The target is a glycine-rich domain-containing protein-like sequence from Azospirillum, possibly a single domain of a larger protein. Its binding site is a mostly helical surface, rich in alanine and other nonpolar residues, with some charged side chains and adjoining loops.

Target sequence: MSIAEKMAATTVLDLEVLVSDLIERGVDEERARRSVAQYREFFAACAAYPEKPLVPTHLCDLAWHAHMLRPAKYARDCIAVAGHIMDHDPGVYRTGPFQDAYDLTRALVPYGHQMPVDAYAANDEMAGAECYRAPSQPWDPEDPLTAKAA

The starting design is a 91-residue minibinder that meets this site mainly through helices 1 and 4.

Starting sequence: GDDDDDDDEFRKKEVKAVVELYKELMKNYPSVKNKSEDEIKKIIDDFIDKIDDPDIRKEVKKKIESNYDFVSQILAFLNHYGGEMYEEELQ

The two are predicted to dock like this:
């Protein structure tokens, strides 16, 4: 798919149910809507750069988890836009490689200017969620961010 | 199942319509980041009214008129990815 096709496919994804899921879990409506809106932009970046490790903000990660908890919908939406299921890798193995992936994400998402320079900025929902979208192909096997937990 | 197949065909038609919208915005309005949201909304509304398939037209219009900010999403994508999309259209 071209970039235009990926953006169009992401634009028309029905993600409203994720807003409802977040509200059900106690997230206020304004924050739930911001989370899902940012997640749509993160999803588009993941589709545009399938070989890059991309780091969600804490805000974005709320919607990403809600999406993955609907596994049939998540798989269909990922395949429809990206042609593959986009892997979530939970956890932080090393600060340097995580900060590098976070810095890359700041450059590649439309909201990157709102993300603090420090991936670990305290009490900032626009900081990194200490997880990432694993690239569609193996990373360098010596990079802990690409190593899968057993 | 069967619902997934129907959704896939409808989604493909919906995506195709939105791709044509992105192409229209890029070809006719290469400096889209300089237009107001109201100007972009007008262009989008005019384009949607020209969609031949009434079911696709209705669904795309619904997404624009919903409580979701469809115009802001399109502007964010165009402002960020517009150069790459424009270069692809020139190939």
């Amino acid at each position: 798919m071209s970039i235009a096709e990926k953006m169009a496919a992401t634009t028309v994804l029905d993600l409203e149910v994720l807003v409802s899921d977040l509200i059900e879990r106690g997230v206020d409506e304004e924050r739930a809507r911001r989370s899902v809106a940012q997640y749509r932009e993160f999803f588009a970046a993941c589709a545009a750069y399938p070989e890059k490790p991309l780091v969600p903000t804490h805000l974005c990660d709320l919607a990403w988890h809600a999406h993955m908890l609907r596994p049939a919908k998540y798989a269909r939406d990922c395949i429809a836009v990206a042609g593959h299921i986009m892997d979530h890798d939970p956890g932080v193995y090393r600060t340097g490689p995580f900060q590098d992936a976070y810095d890359l994400t700041r450059a590649l998402v439309p909201y990157g200017h709102q993300m603090p320079v420090d991936a670990y900025a305290a009490n900032d929902e626009m900081a990194g969620a200490e997880c990432y979208r694993a690239p569609s192909q193996p990373w360098d096997p010596e990079d802990p961010l690409t190593a899968k937990a057993a | 199942g069967d619902d997934d197949d129907d959704d896939d065909e409808f989604r493909k038609k919906e995506v195709k319509a939105v791709v044509e919208l992105y192409k229209e915005l890029m070809k006719n309005y290469p400096s889209v980041k300089n237009k107001s949201e109201d100007e972009i909304k007008k262009i989008i509304d005019d384009f949607i009214d020209k969609i031949d398939d009434p079911d696709i037209r209705k669904e795309v219009k619904k997404k624009i008129e919903s409580n979701y900010d469809f115009v802001s999403q399109i502007l964010a994508f165009l402002n960020h990815y517009g150069g790459e999309m424009y270069e692809e259209e020139l190939q």

Every structure and outcome here is computed, and none rests on a binding measurement. Each variant is built from and compared with the current lead, the best design up to that point.

The first variant combines V18L and H80P. Binder Val18, in helix 1, packs against target Ala8 and Val12, while His80, in helix 4, touches the target's Leu108–Pro110 loop and hydrogen-bonds to the Leu108 backbone. Compared with the current lead, this binder shows a predicted loss of affinity. It docks differently, with Leu18 on target Ala8 and Thr11 and Pro80 making no lasting contact. Proline may distort helix 4, although either mutation could be responsible.

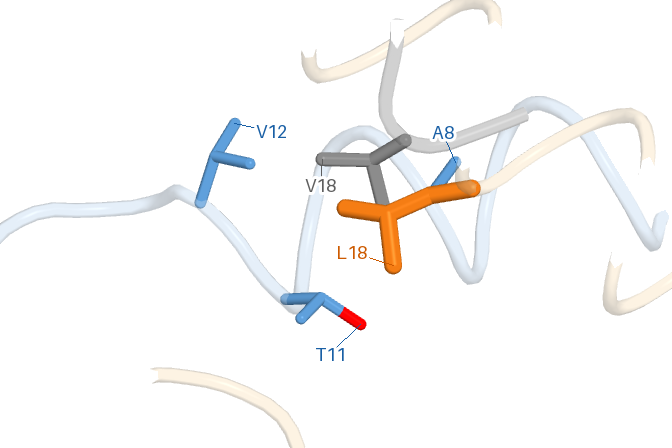
V18L near target Ala8, Thr11 and Val12, with the old side chain gray, the new one orange and target residues blue. Dashes in these pictures mark polar contacts in a single prediction; the text goes by what most predictions agree on, which may be fewer bonds.

Y81K and E88Q both alter helix 4. Binder Tyr81 lies against target Met7 and Tyr49 and hydrogen-bonds to the Leu108 backbone; Glu88 touches target Ile3 and bonds to its backbone. Predicted target engagement falls sharply, and no reliable binding mode emerges. Putting a charge in place of a ring on this nonpolar patch is a plausible cause, though E88Q may contribute.

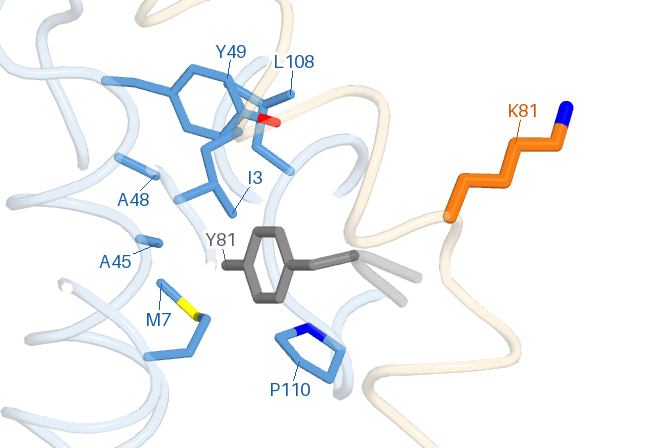
Y81K, overlaid on the earlier pose, near target Met7, Tyr49 and Leu108.

Y81W alone enlarges the same ring that rests on target Met7 and Tyr49. When it is modeled, the complex is destabilized. Trp81 touches target Ile3, Met7 and Pro110 but gives up Tyr49 and the hydrogen bond, while binder Phe77 leaves target Glu41 and Ala44. The bulkier indole seems to unsettle its neighbor.

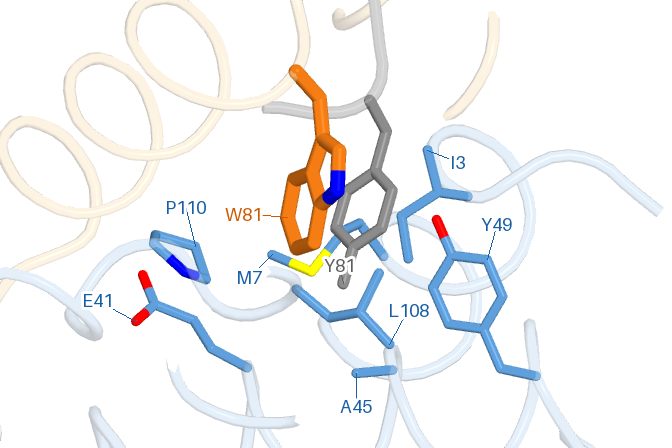
Y81W near target Ile3, Met7, Tyr49 and Pro110.

Another variant pairs E14R with A76V. Binder Glu14, in helix 1, rests on target Val12, and Ala76, in helix 4, only grazes target Glu41 and Pro110. The mutations are predicted to make binding much worse. Arg14 keeps Val12 and Val76 reaches Pro110, but the binder shifts, with its Gln73 leaving target Arg40 and its Phe77 leaving Glu41 and Ala44. Either the charge reversal or valine's poorer fit to a helix could be involved.

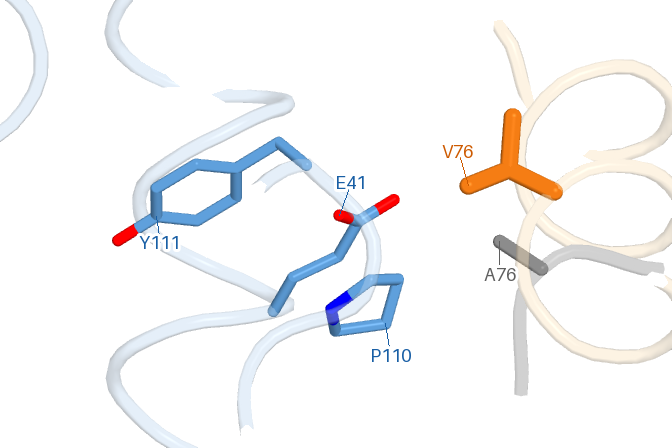
A76V near target Glu41 and Pro110.

V19F puts an aromatic ring in helix 1, where binder Val19 packs against target Glu5. Carrying it, the binder is expected to bind far worse than the current lead and has no dependable docked position. The two helices probably sit too close here to admit phenylalanine.

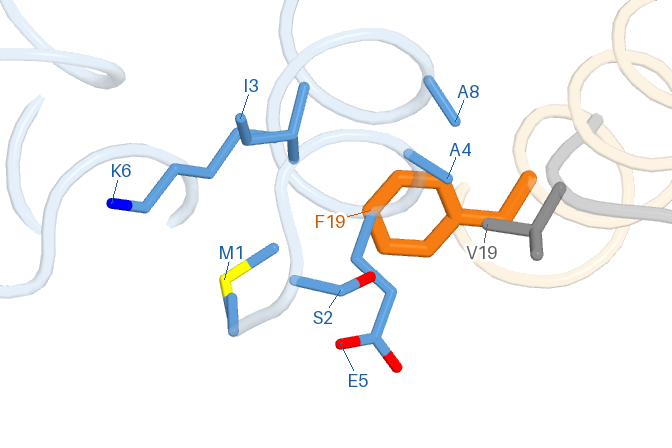
V19F, overlaid on the earlier pose, near target Ala4, Glu5 and Ala8.

D69M and H80M introduce two methionines. Binder Asp69, in the loop before helix 4, has no stable target contact, whereas His80 lies along the target's Leu108–Pro110 loop. The pair improves predicted affinity, and this variant becomes the current lead. Met69 still makes no lasting contact and Met80 only brushes target Tyr49. The binder shifts, however, bringing its Phe70 onto target Thr10, Arg40 and Glu41 as its Phe77 leaves Glu41 and Ala44. The benefit may come from this reseating, and neither mutation can be credited alone.

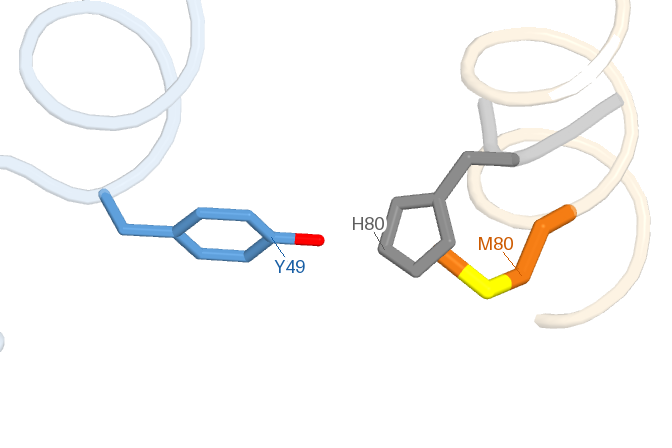
H80M near target Tyr49, with the old binder overlaid on the new pose.

Y22F and Q73E are tested together. Binder Tyr22, in helix 1, packs against target Met7 and Ala8 and hydrogen-bonds to Thr11; Gln73, in helix 4, now touches target Pro110. Relative to the current lead, the variant shows a large predicted loss of affinity. Phe22 keeps the packing but lacks the hydrogen bond. Glu73 forms a salt bridge with target Arg40, while the binder shifts and its Phe77 and Leu78 lose nonpolar contacts. The new ion pair apparently cannot offset these losses.

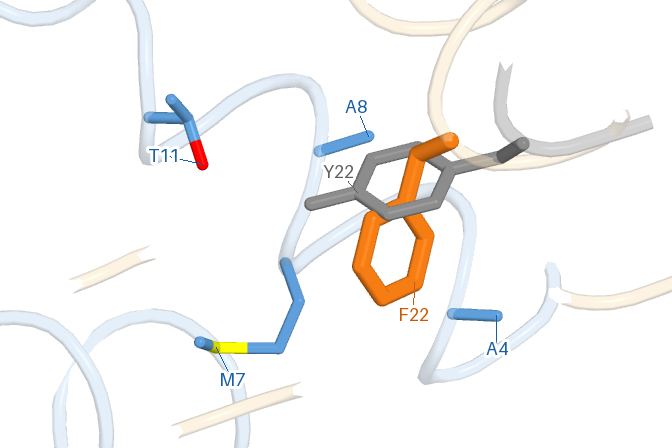
Y22F near target Met7, Ala8 and Thr11.

F70L and L78F exchange residue types within helix 4. Binder Phe70 spans target Thr10, Thr11, Arg40, Glu41 and Ala44, and Leu78 touches target Ile3 and Met7. Computed engagement is greatly reduced, with no trustworthy pose. Leucine may cover too little at position 70, or phenylalanine may crowd position 78.

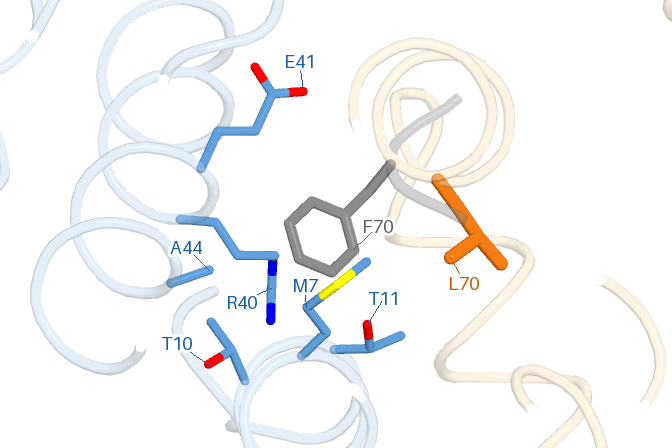
F70L near target Thr10, Thr11, Arg40, Glu41 and Ala44.

R11K is combined with F77I. Binder Arg11, in helix 1, makes only glancing contact with target Leu13 and Ala80, while Phe77, in helix 4, packs against target Met7, Ala48 and Tyr49. In the model, the complex is severely destabilized and its arrangement becomes uncertain. Replacing a well-packed flat ring with a shorter, branched side chain is the likelier cause, though the mutations are not separated.

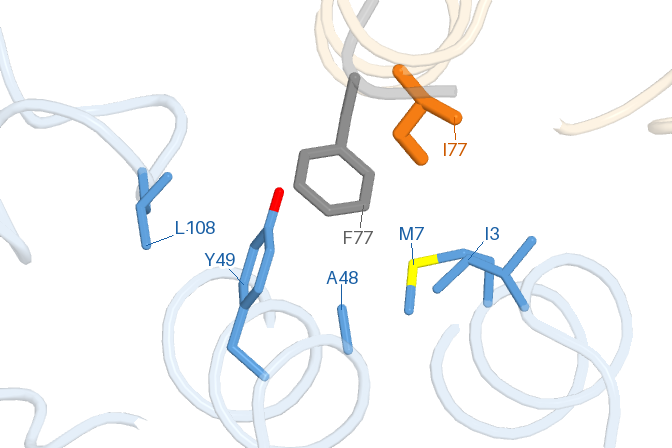
F77I, overlaid on the earlier pose, near target Met7, Ala48 and Tyr49.

Q73A trims the binder glutamine that touches target Pro110. It is predicted to make the design bind less well. Ala73 scarcely reaches target Glu41 and Pro110, suggesting that a methyl group is too short to fill this space.

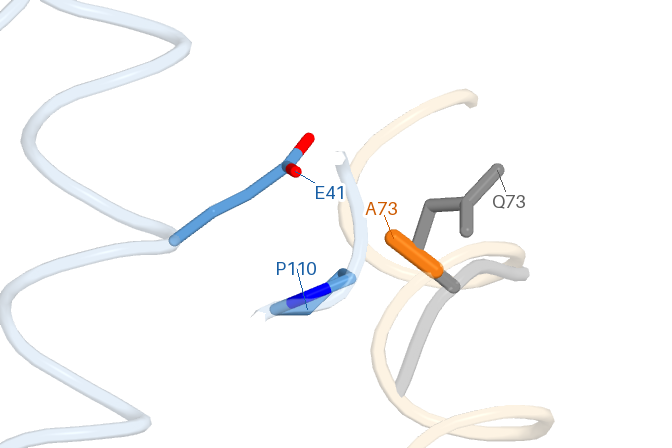
Q73A near target Glu41 and Pro110.

K63M and F70W come next. Binder Lys63, in helix 3, packs against target Val12 and hydrogen-bonds to its backbone, and Phe70 covers the surface from target Thr10 to Ala44. With both mutations, the binder is expected to bind much more weakly than the current lead, and it cannot be placed with confidence. Methionine cannot supply lysine's hydrogen bond, and tryptophan may be too large; either could explain the result.

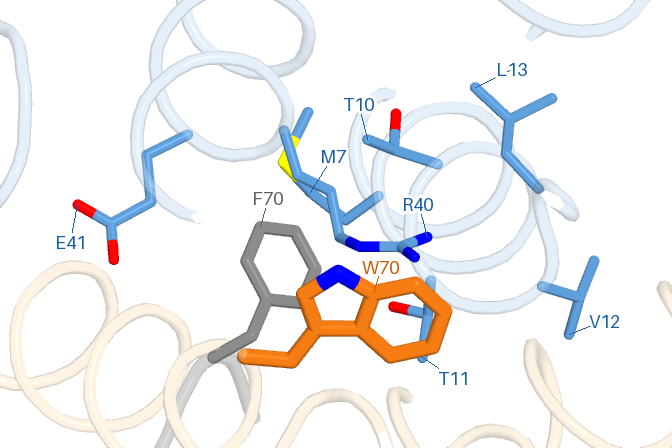
F70W, overlaid on the earlier pose, near target Thr10, Thr11, Arg40 and Glu41.

F77Y adds a hydroxyl to the binder ring that sits on target Met7, Ala48 and Tyr49. The mutation weakens predicted affinity. Tyr77 keeps Met7, moves to Glu41 and Ala44 and hydrogen-bonds to the target's Arg40 backbone. As the pose shifts, binder Phe70 loses target Thr10 and Arg40, and Val19 loses Ala4. Accommodating the hydroxyl may cost more than its bond returns.

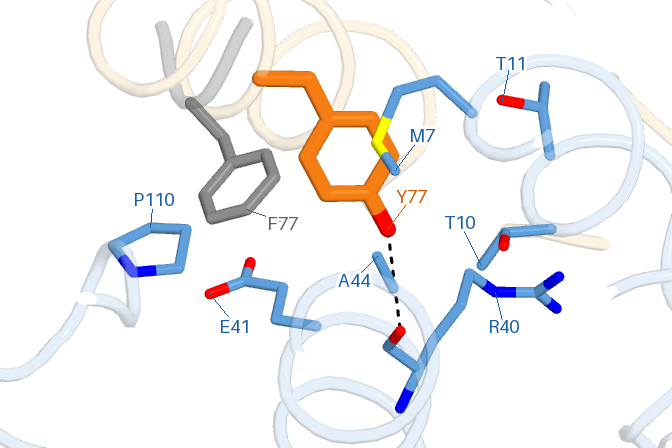
F77Y near target Met7, Arg40, Glu41 and Ala44, with the old binder overlaid on the new pose.

V71I and Y81W enlarge two side chains in helix 4. Binder Val71 barely reaches target Thr11, and Tyr81 now packs against target Ile3 and Tyr49. Against the current lead, the variant shows lower predicted affinity. Ile71 settles on Thr11, and Trp81 spreads over target Met7, Ala44, Ala45, Ala48, Tyr49 and Pro110, bonding to the Leu108 backbone. Binder Phe77 moves from Met7, Ala48 and Tyr49 to Leu108 and Val109. As with Y81W alone, tryptophan appears to gain contacts at its neighbor's expense.

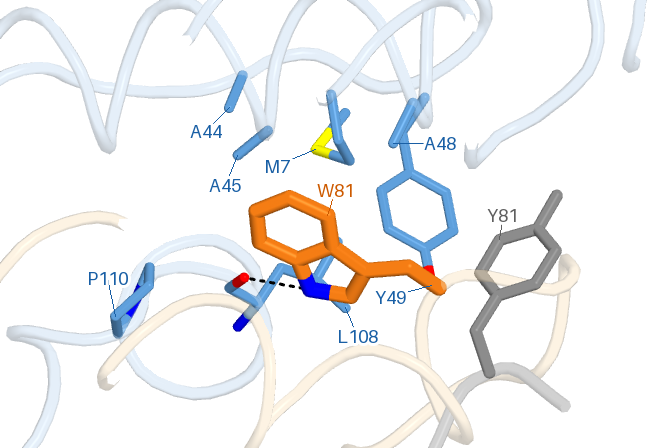
Y81W near target Met7, Ala44, Ala48, Tyr49 and Pro110.

I64K places a charge in helix 3, where binder Ile64 lightly touches target Thr11. Predicted engagement drops steeply. Lys64 has no persistent target contact, and in the shifted pose binder Val18 loses Thr11 and Phe70 loses Thr10 and Arg40. So light a contact hardly explains the drop; isoleucine may also support the binder's own core.

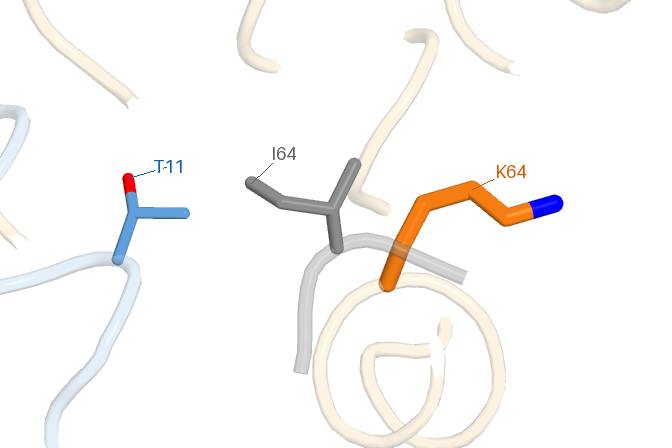
I64K near target Thr11.

F70S with L78F revisits binder Phe70, on its broad patch around target Thr11 and Arg40, and Leu78, on target Ile3 and Met7. The modeled complex is strongly destabilized, leaving no credible pose. Serine would leave that patch largely uncovered. Still, every substitution of Phe70 has had a companion, and L78F could account for two of those outcomes.

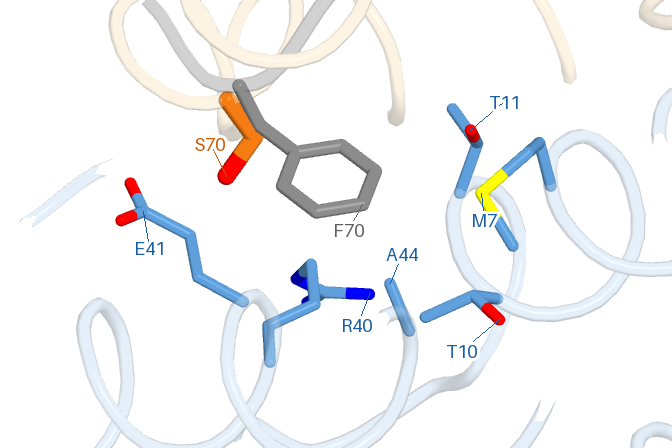
F70S, overlaid on the earlier pose, near target Thr10, Thr11, Arg40 and Glu41.

A76N puts an amide in helix 4, where binder Ala76 currently has no stable target contact. It is predicted to make the design bind better, and it joins D69M and H80M in the current lead. Asn76 hydrogen-bonds to target Glu41 and packs against Pro110. The binder shifts, its Tyr68 reaching target Ala37 while its Phe70 releases Thr10, Arg40 and Glu41. Asparagine probably suits this spot because it can donate a hydrogen bond to the carboxylate, which alanine and valine cannot.

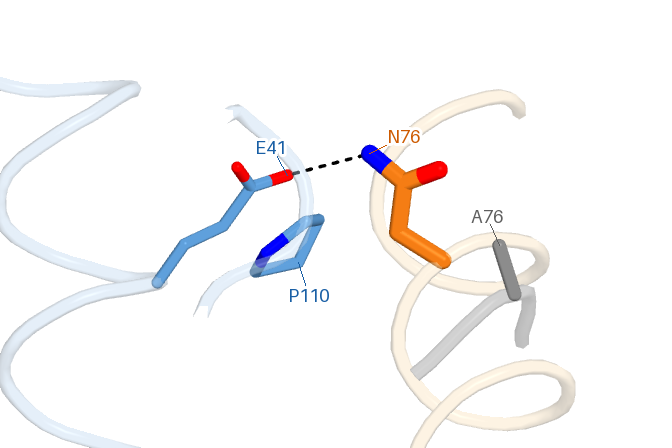
A76N near target Glu41 and Pro110, with the old binder overlaid on the new pose.

E14Q neutralizes binder Glu14, which in this lead makes no lasting target contact. Carrying it, the binder is expected to bind worse than the current lead. Gln14 touches target Val12 and Phe70 regains its former contacts, but binder Tyr68 leaves target Ala37 and Asn76 leaves Pro110. Since E14R also removed the negative charge, that charge may help indirectly, although the contacts do not show how.

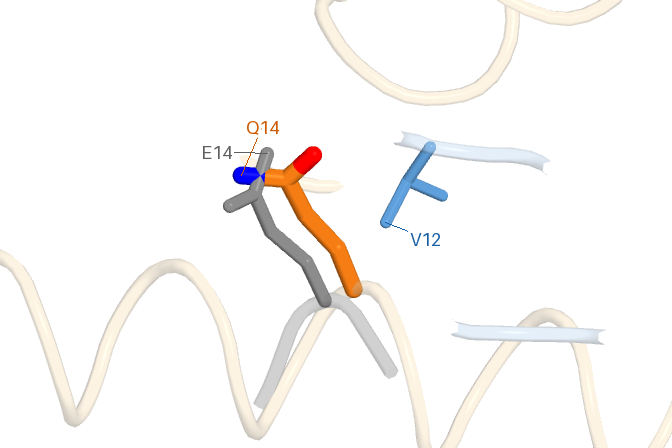
E14Q near target Val12.

Y22F and K23E change adjacent residues in helix 1. Binder Tyr22 still packs against target Met7 and Ala8 and hydrogen-bonds to Thr11, while Lys23 has no stable contact. The pair greatly weakens predicted affinity. Phe22 retains the packing, and Glu23 also stays clear of the target. Both variants containing Y22F lose the Thr11 bond and fare much worse, which implicates the hydroxyl, though it is never removed on its own.

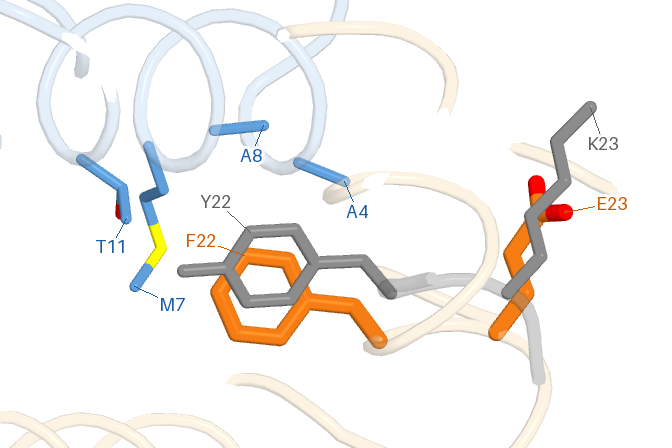
Y22F and K23E, with target Ala4, Met7, Ala8 and Thr11.

The best design overall carries D69M, A76N and H80M. It is predicted to bind far better than the starting design, and its interface is modeled with confidence.

Final sequence: GDDDDDDDEFRKKEVKAVVELYKELMKNYPSVKNKSEDEIKKIIDDFIDKIDDPDIRKEVKKKIESNYMFVSQILNFLNMYGGEMYEEELQ

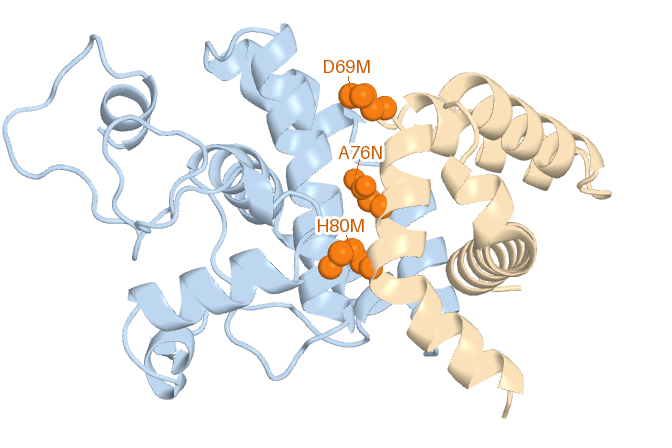
The whole final complex, with the target pale blue, the binder pale orange and side chains that differ from the start as orange spheres.

Against this target, the predictions favor close nonpolar packing on its first helix, secured by a few hydrogen bonds. In binder helix 1, compact valines at 15, 18 and 19 fit the surface around target Ala4, Ala8, Ala9 and Val12, and tyrosine at 22 adds a bond to Thr11. Binder Lys63 and Ile64 lie over target Val12 and Thr11, while Asn67 bonds to Thr11 and Arg40, and Tyr68 rests on Arg33, Arg34 and Ala37.

In binder helix 4, the favored rings are phenylalanine at 77, against target Met7, Glu41 and Ala44, and tyrosine at 81, against Ile3, Met7, Ala48 and Tyr49. Neutral amides at 73 and 76 suit the region around target Glu41. Binder Met80, introduced together with Met69, ends up on the target's Leu108–Pro110 loop, and Glu84, Met85 and Glu88 gather around target Ile3. Binder Phe70 and Glu14 are worth keeping, although neither makes a steady contact in the final model.

The predictions disfavor larger rings at binder positions 19 and 81, a hydroxyl at 77, lysine at 64 and alanine at 73. Paired mutations also caution against proline at 80, a charge at 81, phenylalanine at 78 and loss of the hydroxyl at 22. A new contact is worth judging by what it displaces, since an added salt bridge, hydrogen bond or broader ring each appears here in a variant predicted to bind more weakly.